# Reading a nanobody's interface with a barstar domain

The target is a bacterial protein containing a barstar (barnase inhibitor) domain: MRTIVVDCDTVQTEADFWSAYVTAAEPEGAAYFGRNLDAFWDGLNGGPGWPGECELKLVNTQSLHPLRDGQFVQALRDIASRSTFVKVTLE

The starting binder is a nanobody: QLQLVETGGGLVKPGGSLRLSCVVSGFNVSLPTMAWVRQAPGKELEWVSSISGFEGSIYYEDSVKGRFTISTDNAKNTLYLQMSSLKPEDTAVYYCARAYAIRDGYEPVHWGQGTQVTVSS

Structure prediction before any mutation:
């Protein structure tokens, strides 16, 4: 199983995170990917934004804490706990 | 295999109410965006209402807002559309759909055979 690393170190906005994801994963259907949490969730389940079966490793995720007053990184943790086709880890 | 089965349609007088049900199998109803889409005779498909899979965001088309309520019941793996104050203009075949969230909205990718709703005196 291949590993894709998304480095969050320089992320300041949600748009920065989605750009970092698309750059790192080169997901299927990137042109139509919605660049939001619902679209990311759908992508991890085979929709546009699908990275393939892989480990998606989000690193330096402390940078995400300011987004939505902590709720954005918490949403990613919830996605990680529920995802089945893509193993998502946060560090 | 994925199945979506709509029930609850029928003939109702203006001002009446119906509840449509969509029993889902092959996946959890709360996993993806789920939607109700309708097609009146001779008309294009119209997106009626949806609930998104992760954030649970709810959408209603303007003409049904305040009259229709979308909901899910995870225990029964069922999507509902509660319709009230029905009008002749609501006459259509109603489809339950699974959709993907995309850049400019939603793309339906799977739906059932539909259930007929007829609102007539």

The site centers on the target's acidic Asp38 and Asp42. On one side lies a hydrophobic patch of target Leu37, Trp41 and Ile79, bordered by Arg68, Asp78 and Arg82, which the nanobody meets with its CDR1 and CDR2 loops. CDR3 reaches target Tyr32 and Pro48.

All structures and binding outcomes here come from computation, with no experimental measurement behind them. Each variant is compared with its parent, the best design so far. Numbering is sequential along each chain, not an antibody scheme, and residues belong to the binder unless assigned to the target.

## CDR3 and CDR2 around the acidic helix

What Tyr100Arg + Arg103Asn produces is far weaker predicted binding. In the parent, Tyr100 rests against target Asp42, Gly47 and Pro48, while Arg103 lies along target Tyr32 and hydrogen-bonds to the target backbone at Ala31 and Tyr32. The variant cannot be placed reliably, so which loss matters is unclear.

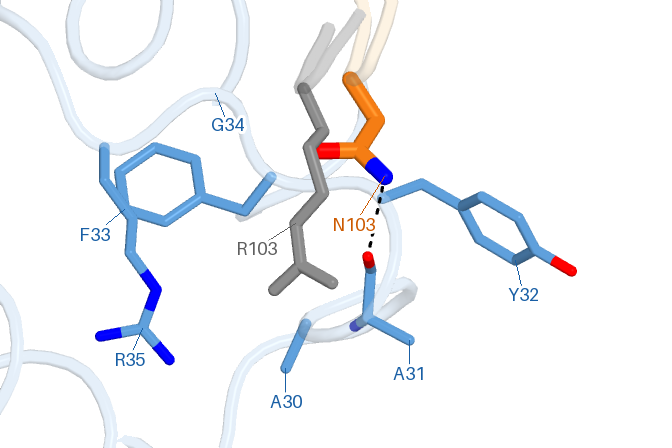
Arg103Asn near target Ala31 and Tyr32, with the old side chain gray, the new one orange and target residues blue. These views use one predicted model apiece and draw its polar contacts as dashes; the text counts only contacts that most of the models share.

Modeling suggests that, upon Glu55Asp + Ile102Leu, the binder loses affinity. Glu55 contacts target Leu37 and Asp38 and forms a salt bridge with target Arg68. Aspartate, one carbon shorter, gives these up yet keeps its negative charge near target Asp38, so reach probably matters. Leu102 preserves the contact with target Pro48.

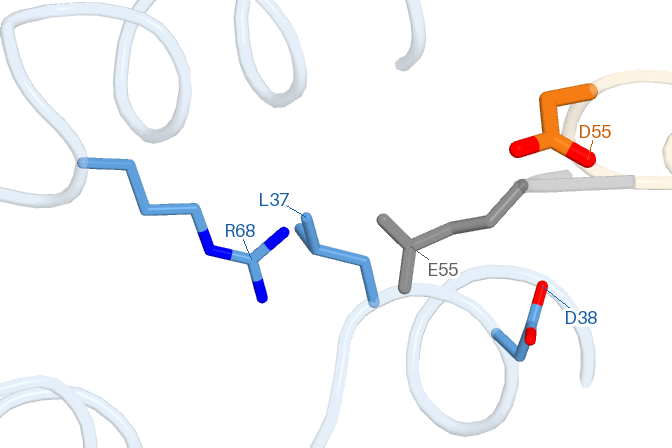
Glu55Asp beside target Leu37, Asp38 and Arg68.

When it comes to Glu55Asn + Tyr100Glu, predicted binding gets far worse, and no trustworthy arrangement emerges. Asparagine cannot form the salt bridge with target Arg68, and glutamate may be repelled by target Asp42, which the tyrosine ring touches in the parent.

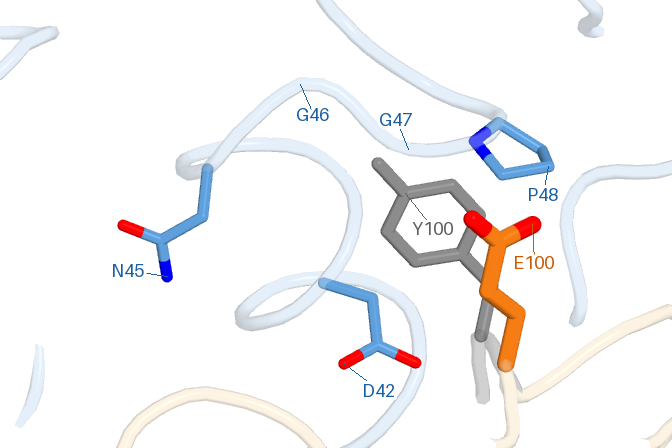
Tyr100Glu near target Asp42, Gly47 and Pro48.

Glu55Asp + Ile102Thr produces weaker computed binding. Asp55 again misses target Arg68, and the smaller Thr102 only grazes target Pro48. New hydrogen bonds from the CDR2 backbone to target Arg82 apparently fail to compensate.

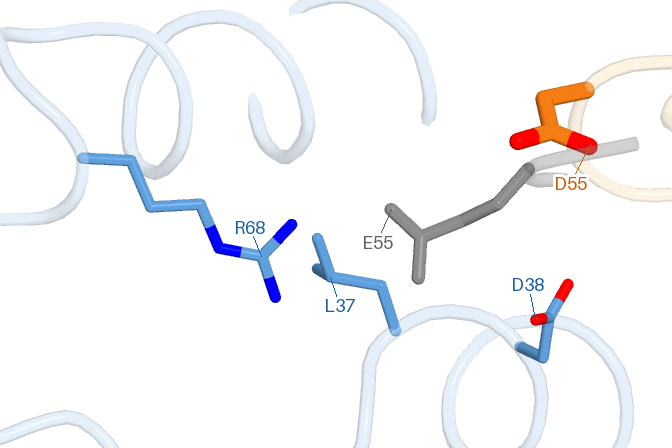
Glu55Asp with target Leu37, Asp38 and Arg68.

Upon Phe54Tyr + Ser57Asn, the binder gains modeled affinity, and this variant becomes the parent. Like phenylalanine, Tyr54 sits against target Leu37, Trp41 and Ile79, but it adds a hydrogen bond to target Asp78. Asn57 loses serine's faint contact with target Asp38. Nearby, Leu31 now meets target Arg82, and Glu55 bonds to the backbone of target Leu37. A hydroxyl-bearing ring plausibly suits a hydrophobic patch with a polar rim, though either replacement could contribute.

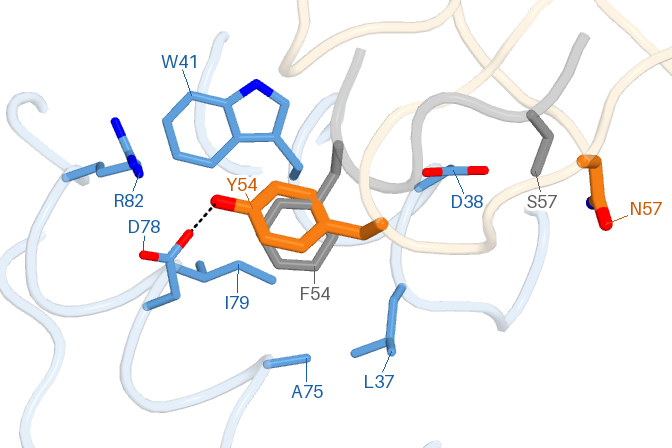
Phe54Tyr + Ser57Asn with target Leu37, Trp41, Asp78 and Ile79.

With Tyr100Gln + Ile102Asn, predicted binding gets worse. Gln100 still touches target Asp42 and Pro48 but loses target Gly47, while Asn102 leaves target Pro48. Flexible or small polar side chains may cover this glycine- and proline-rich loop less well than a ring and a hydrocarbon branch.

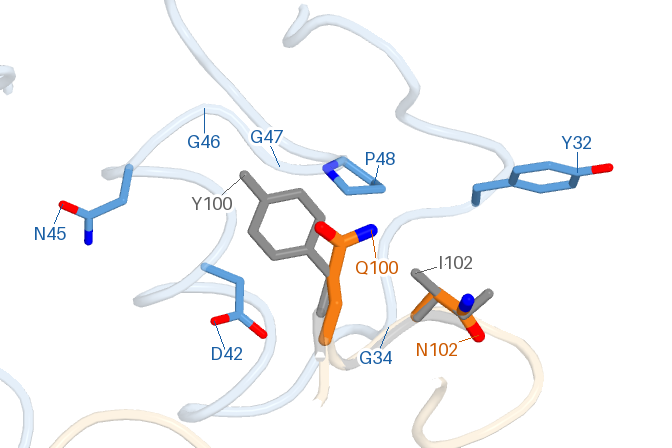
Tyr100Gln + Ile102Asn near target Tyr32, Asp42, Gly47 and Pro48.

## The surroundings of target Asp38

What Ser52Tyr + Glu55Leu produces is much weaker predicted binding, with no dependable placement. The parent's small Ser52 hydrogen-bonds to target Asp38, where tyrosine may not fit. Leucine can supply neither Glu55's salt bridge nor its side-chain hydrogen bond.

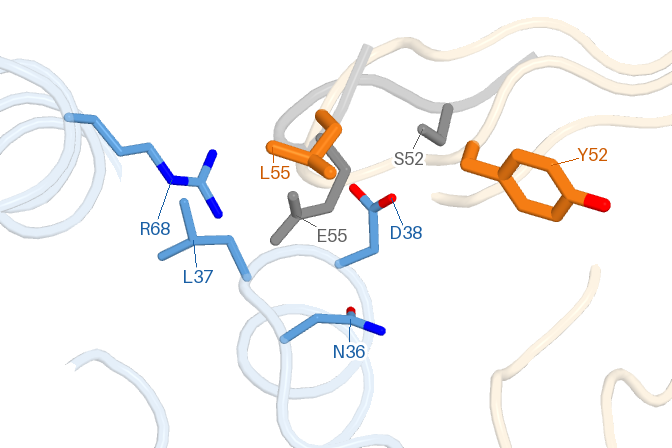
Ser52Tyr + Glu55Leu laid onto the parent's pose, near target Leu37, Asp38 and Arg68.

Modeling suggests that Glu55Gln + Arg103Leu costs a great deal of affinity. Gln55 retains only its backbone hydrogen bond to target Asp38. Leu103 keeps the contacts with target Tyr32 but loses the bond to target Ala31. Glutamine nearly matches glutamate in shape, which hints that charge matters at 55, although both replacements remove a charge.

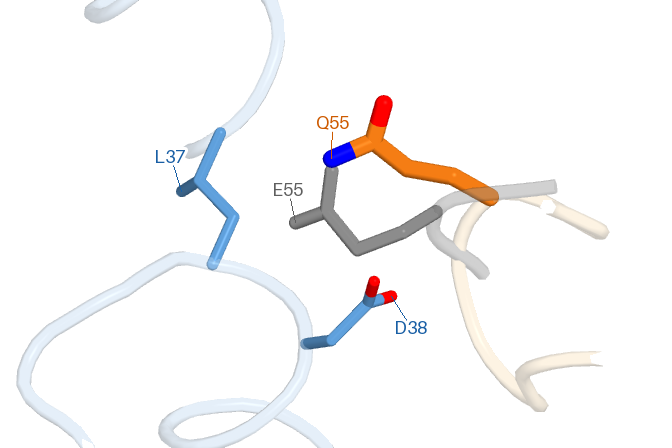
Glu55Gln near target Leu37 and Asp38, with the parent laid onto the new pose.

As for Asn28Ser + Gly53Ile, computed binding gets far worse. Position 28 loses its light touch on target Arg82. Ile53 gains a backbone hydrogen bond to target Asp38, and new polar contacts appear elsewhere, but Leu31 no longer rests on target Trp41 and Arg82. Bulk in place of glycine may shift the loops at the expense of that packing.

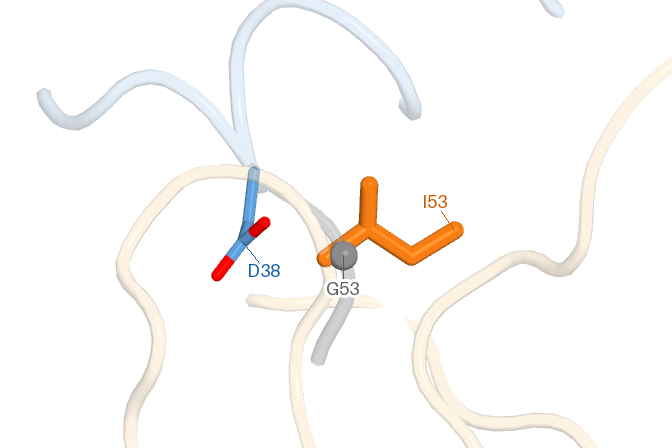
Gly53Ile beside target Asp38.

Thr33Tyr + Glu55His yields far weaker predicted binding and no convincing complex. Thr33 just brushes target Asp38, so a large ring could crowd that spot, while histidine lacks the negative charge that pairs Glu55 with target Arg68.

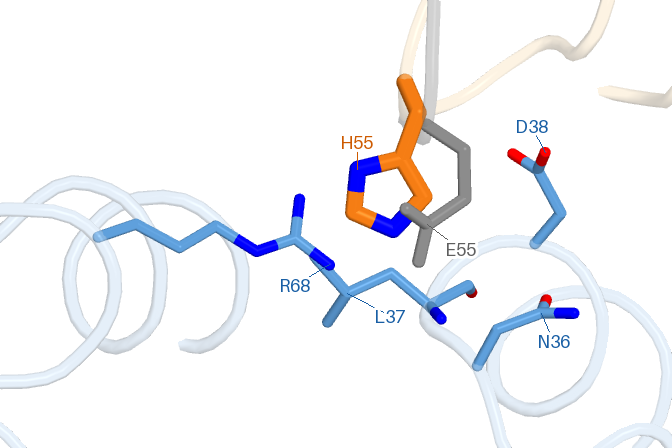
Glu55His laid onto the parent's pose, near target Asn36, Leu37, Asp38 and Arg68.

Upon Asn28Ile + Ala101Ser, the binder gains modeled affinity, and both replacements pass into the new parent. Ile28, like asparagine, only skims target Arg82. Ser101, like alanine, fits against target Asp38 and Ala39 and bonds through its backbone to target Asp42. These unchanged contacts do not explain the gain.

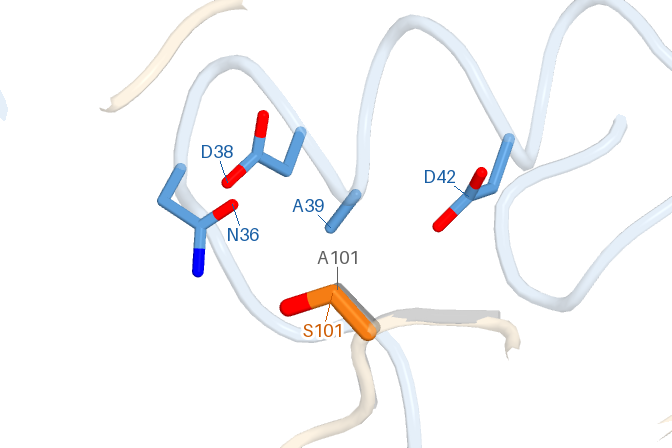
Ala101Ser beside target Asp38, Ala39 and Asp42.

## Around target Trp41 and Asp42

When it comes to Leu31Asp + Glu55Tyr, predicted binding gets far worse, and the binder's position becomes uncertain. Aspartate is probably a poor substitute for leucine against the rings of target Trp41, even with target Arg82 nearby. Tyrosine at 55 also removes the charged partner of target Arg68.

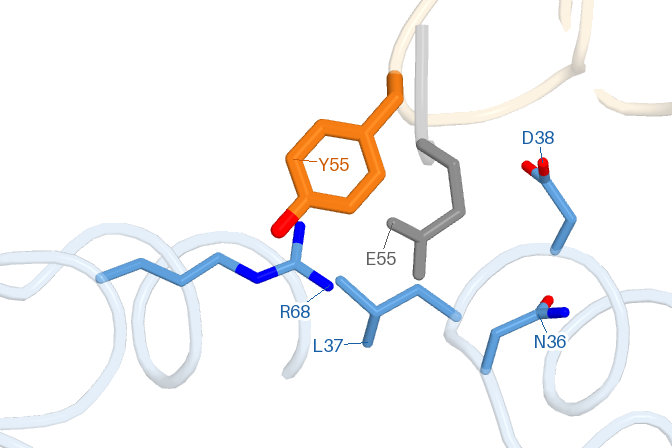
Glu55Tyr laid onto the parent's pose, near target Leu37, Asp38 and Arg68.

What Ile28Asn + Ala99Glu produces is much weaker computed binding, without a reliable pose. Asn28 restores a residue that earlier parents carry near target Arg82, so suspicion falls on Glu99. Ala99 lies at the edge of target Asp42, where a longer, acidic side chain could bring crowding and repulsion.

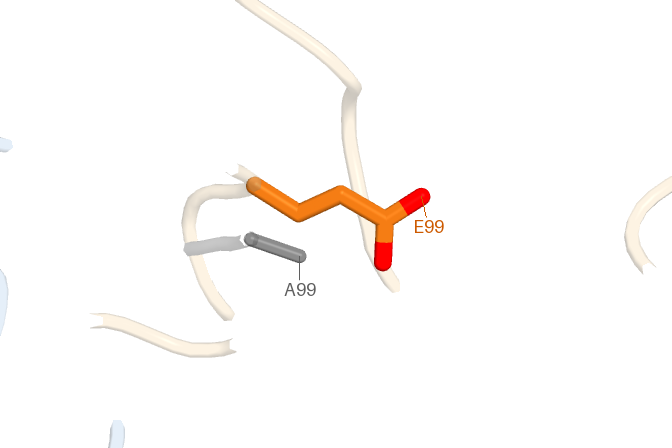
Ala99Glu, with no target residue close enough to be drawn.

Modeling suggests that, upon Thr33Val + Tyr54Phe, the binder roughly retains its affinity, and the parent stays. Phe54 keeps the hydrophobic patch but loses the hydrogen bond to target Asp78. Val33 meets target Asp38 more fully, and Gly53 adds a backbone bond to it. Either these changes offset one another, or the tyrosine hydroxyl contributes little.

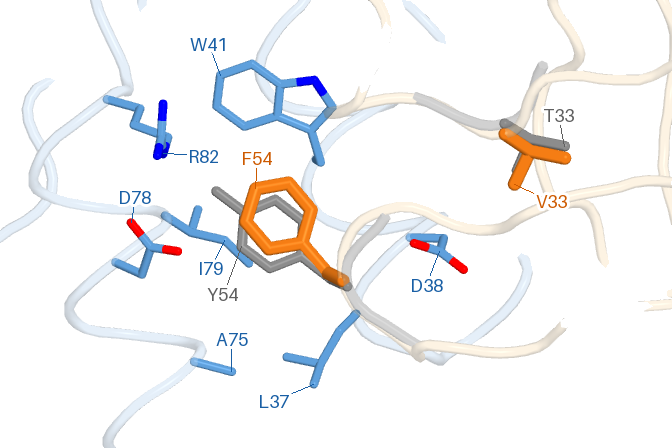
Thr33Val + Tyr54Phe with target Asp38, Trp41, Asp78 and Ile79.

With Ser101Gly + Ile102Tyr, predicted binding gets worse. Glycine keeps the backbone bond to target Asp42 but has no side chain to set against target Asp38 and Ala39. Tyr102 engages target Tyr32 and Pro48 more closely than isoleucine does, yet the lost packing or a floppier loop may outweigh that.

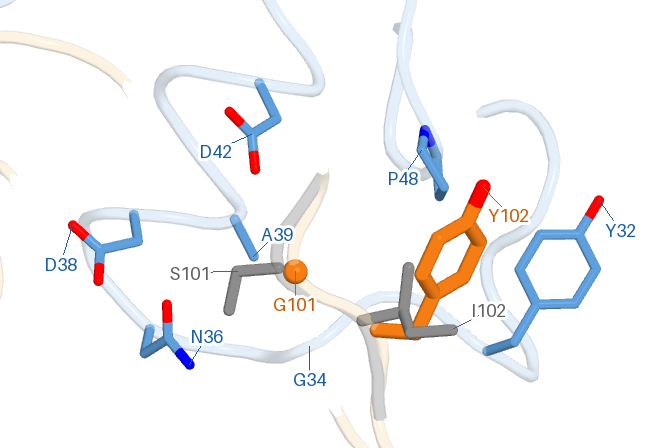
Ser101Gly + Ile102Tyr near target Tyr32, Asp38, Ala39 and Pro48.

Leu31Lys + Pro32Arg produces far weaker modeled binding. Lys31 trades leucine's packing for a backbone bond to target Trp41 and brings positive charge close to target Arg82. Arg32 reaches target Asn45, while Glu55 loses some of its hold on target Asn36 and Leu37. Despite the site's acidic center, this edge seems ill suited to added positive charge.

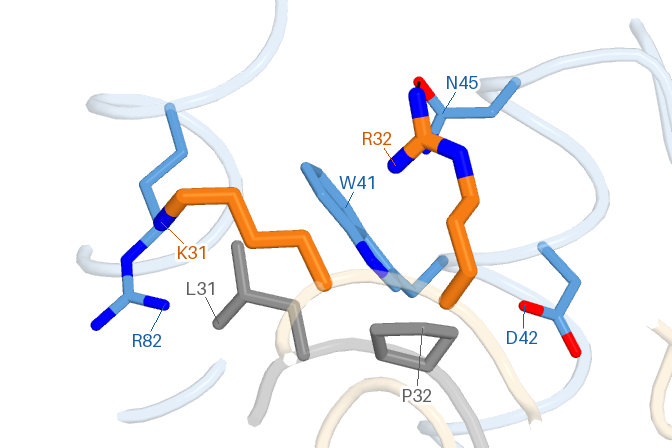
Leu31Lys + Pro32Arg with target Trp41, Asp42, Asn45 and Arg82.

## Tyr100 and the target's Pro48 loop

Upon Glu55Lys + Tyr100His, the binder is predicted to lose much of its affinity, and no credible docking remains. Lysine would face target Arg68 with a like charge, and histidine offers a smaller ring to target Gly47 and Pro48. Either could contribute.

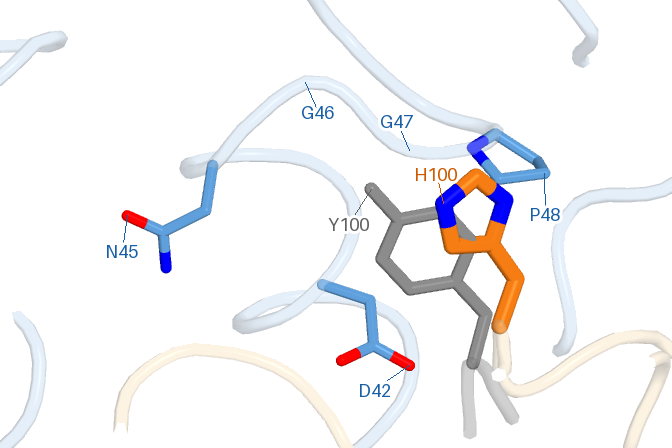
Tyr100His near target Asp42, Gly47 and Pro48.

Now, when it comes to Tyr100Asn + Arg103Trp, computed binding gets far worse. Asn100 leaves the target's Pro48 loop and only grazes target Arg82, while Trp103 leaves target Tyr32 for a glancing contact with target Gly47. Such different neighbors suggest that the binder has shifted on the site.

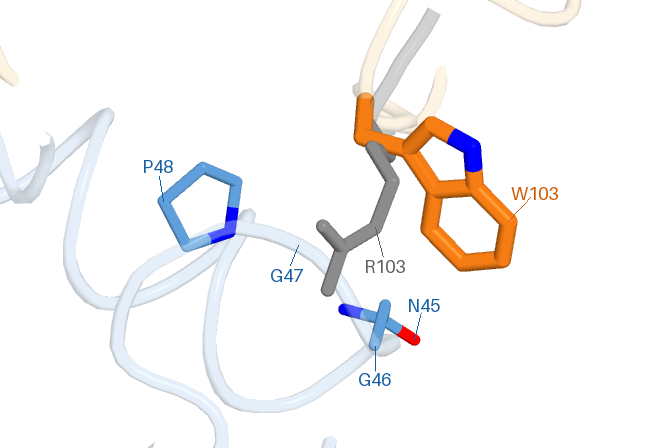
Arg103Trp near target Gly47 and Pro48, with the parent laid onto the new pose.

## The whole interface

The best design carries Asn28Ile + Phe54Tyr + Ser57Asn + Ala101Ser. Its interface is modeled with confidence, and it is predicted to bind far better than the starting nanobody.

Its sequence is: QLQLVETGGGLVKPGGSLRLSCVVSGFIVSLPTMAWVRQAPGKELEWVSSISGYEGNIYYEDSVKGRFTISTDNAKNTLYLQMSSLKPEDTAVYYCARAYSIRDGYEPVHWGQGTQVTVSS

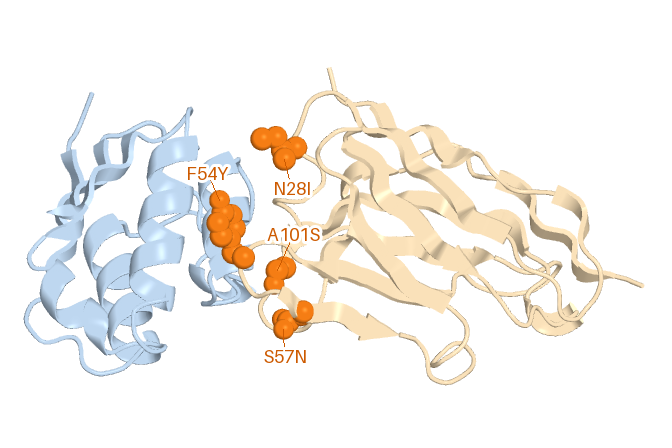
The final complex, with the target pale blue, the binder pale orange and side chains that differ from the start as orange spheres.

The predictions favor an aromatic ring at 54 against target Leu37, Trp41 and Ile79, supported by hydrophobic Leu31. They favor glutamate at 55, with both the length and the charge to pair with target Arg68; every variant replacing it fares worse. Beside target Asp38 they favor small residues: Ser52, Gly53 and Ser101. In CDR3, Tyr100 covers the target's Pro48 loop and Arg103 holds target Ala31 and Tyr32.

Because replacements come in pairs, these preferences are inferences, and Ile28 and Asn57 have no clear contact role. The predictions argue against acids near target Asp42, bulk around target Asp38, charge at position 31, and giving up established packing for extra polar contacts.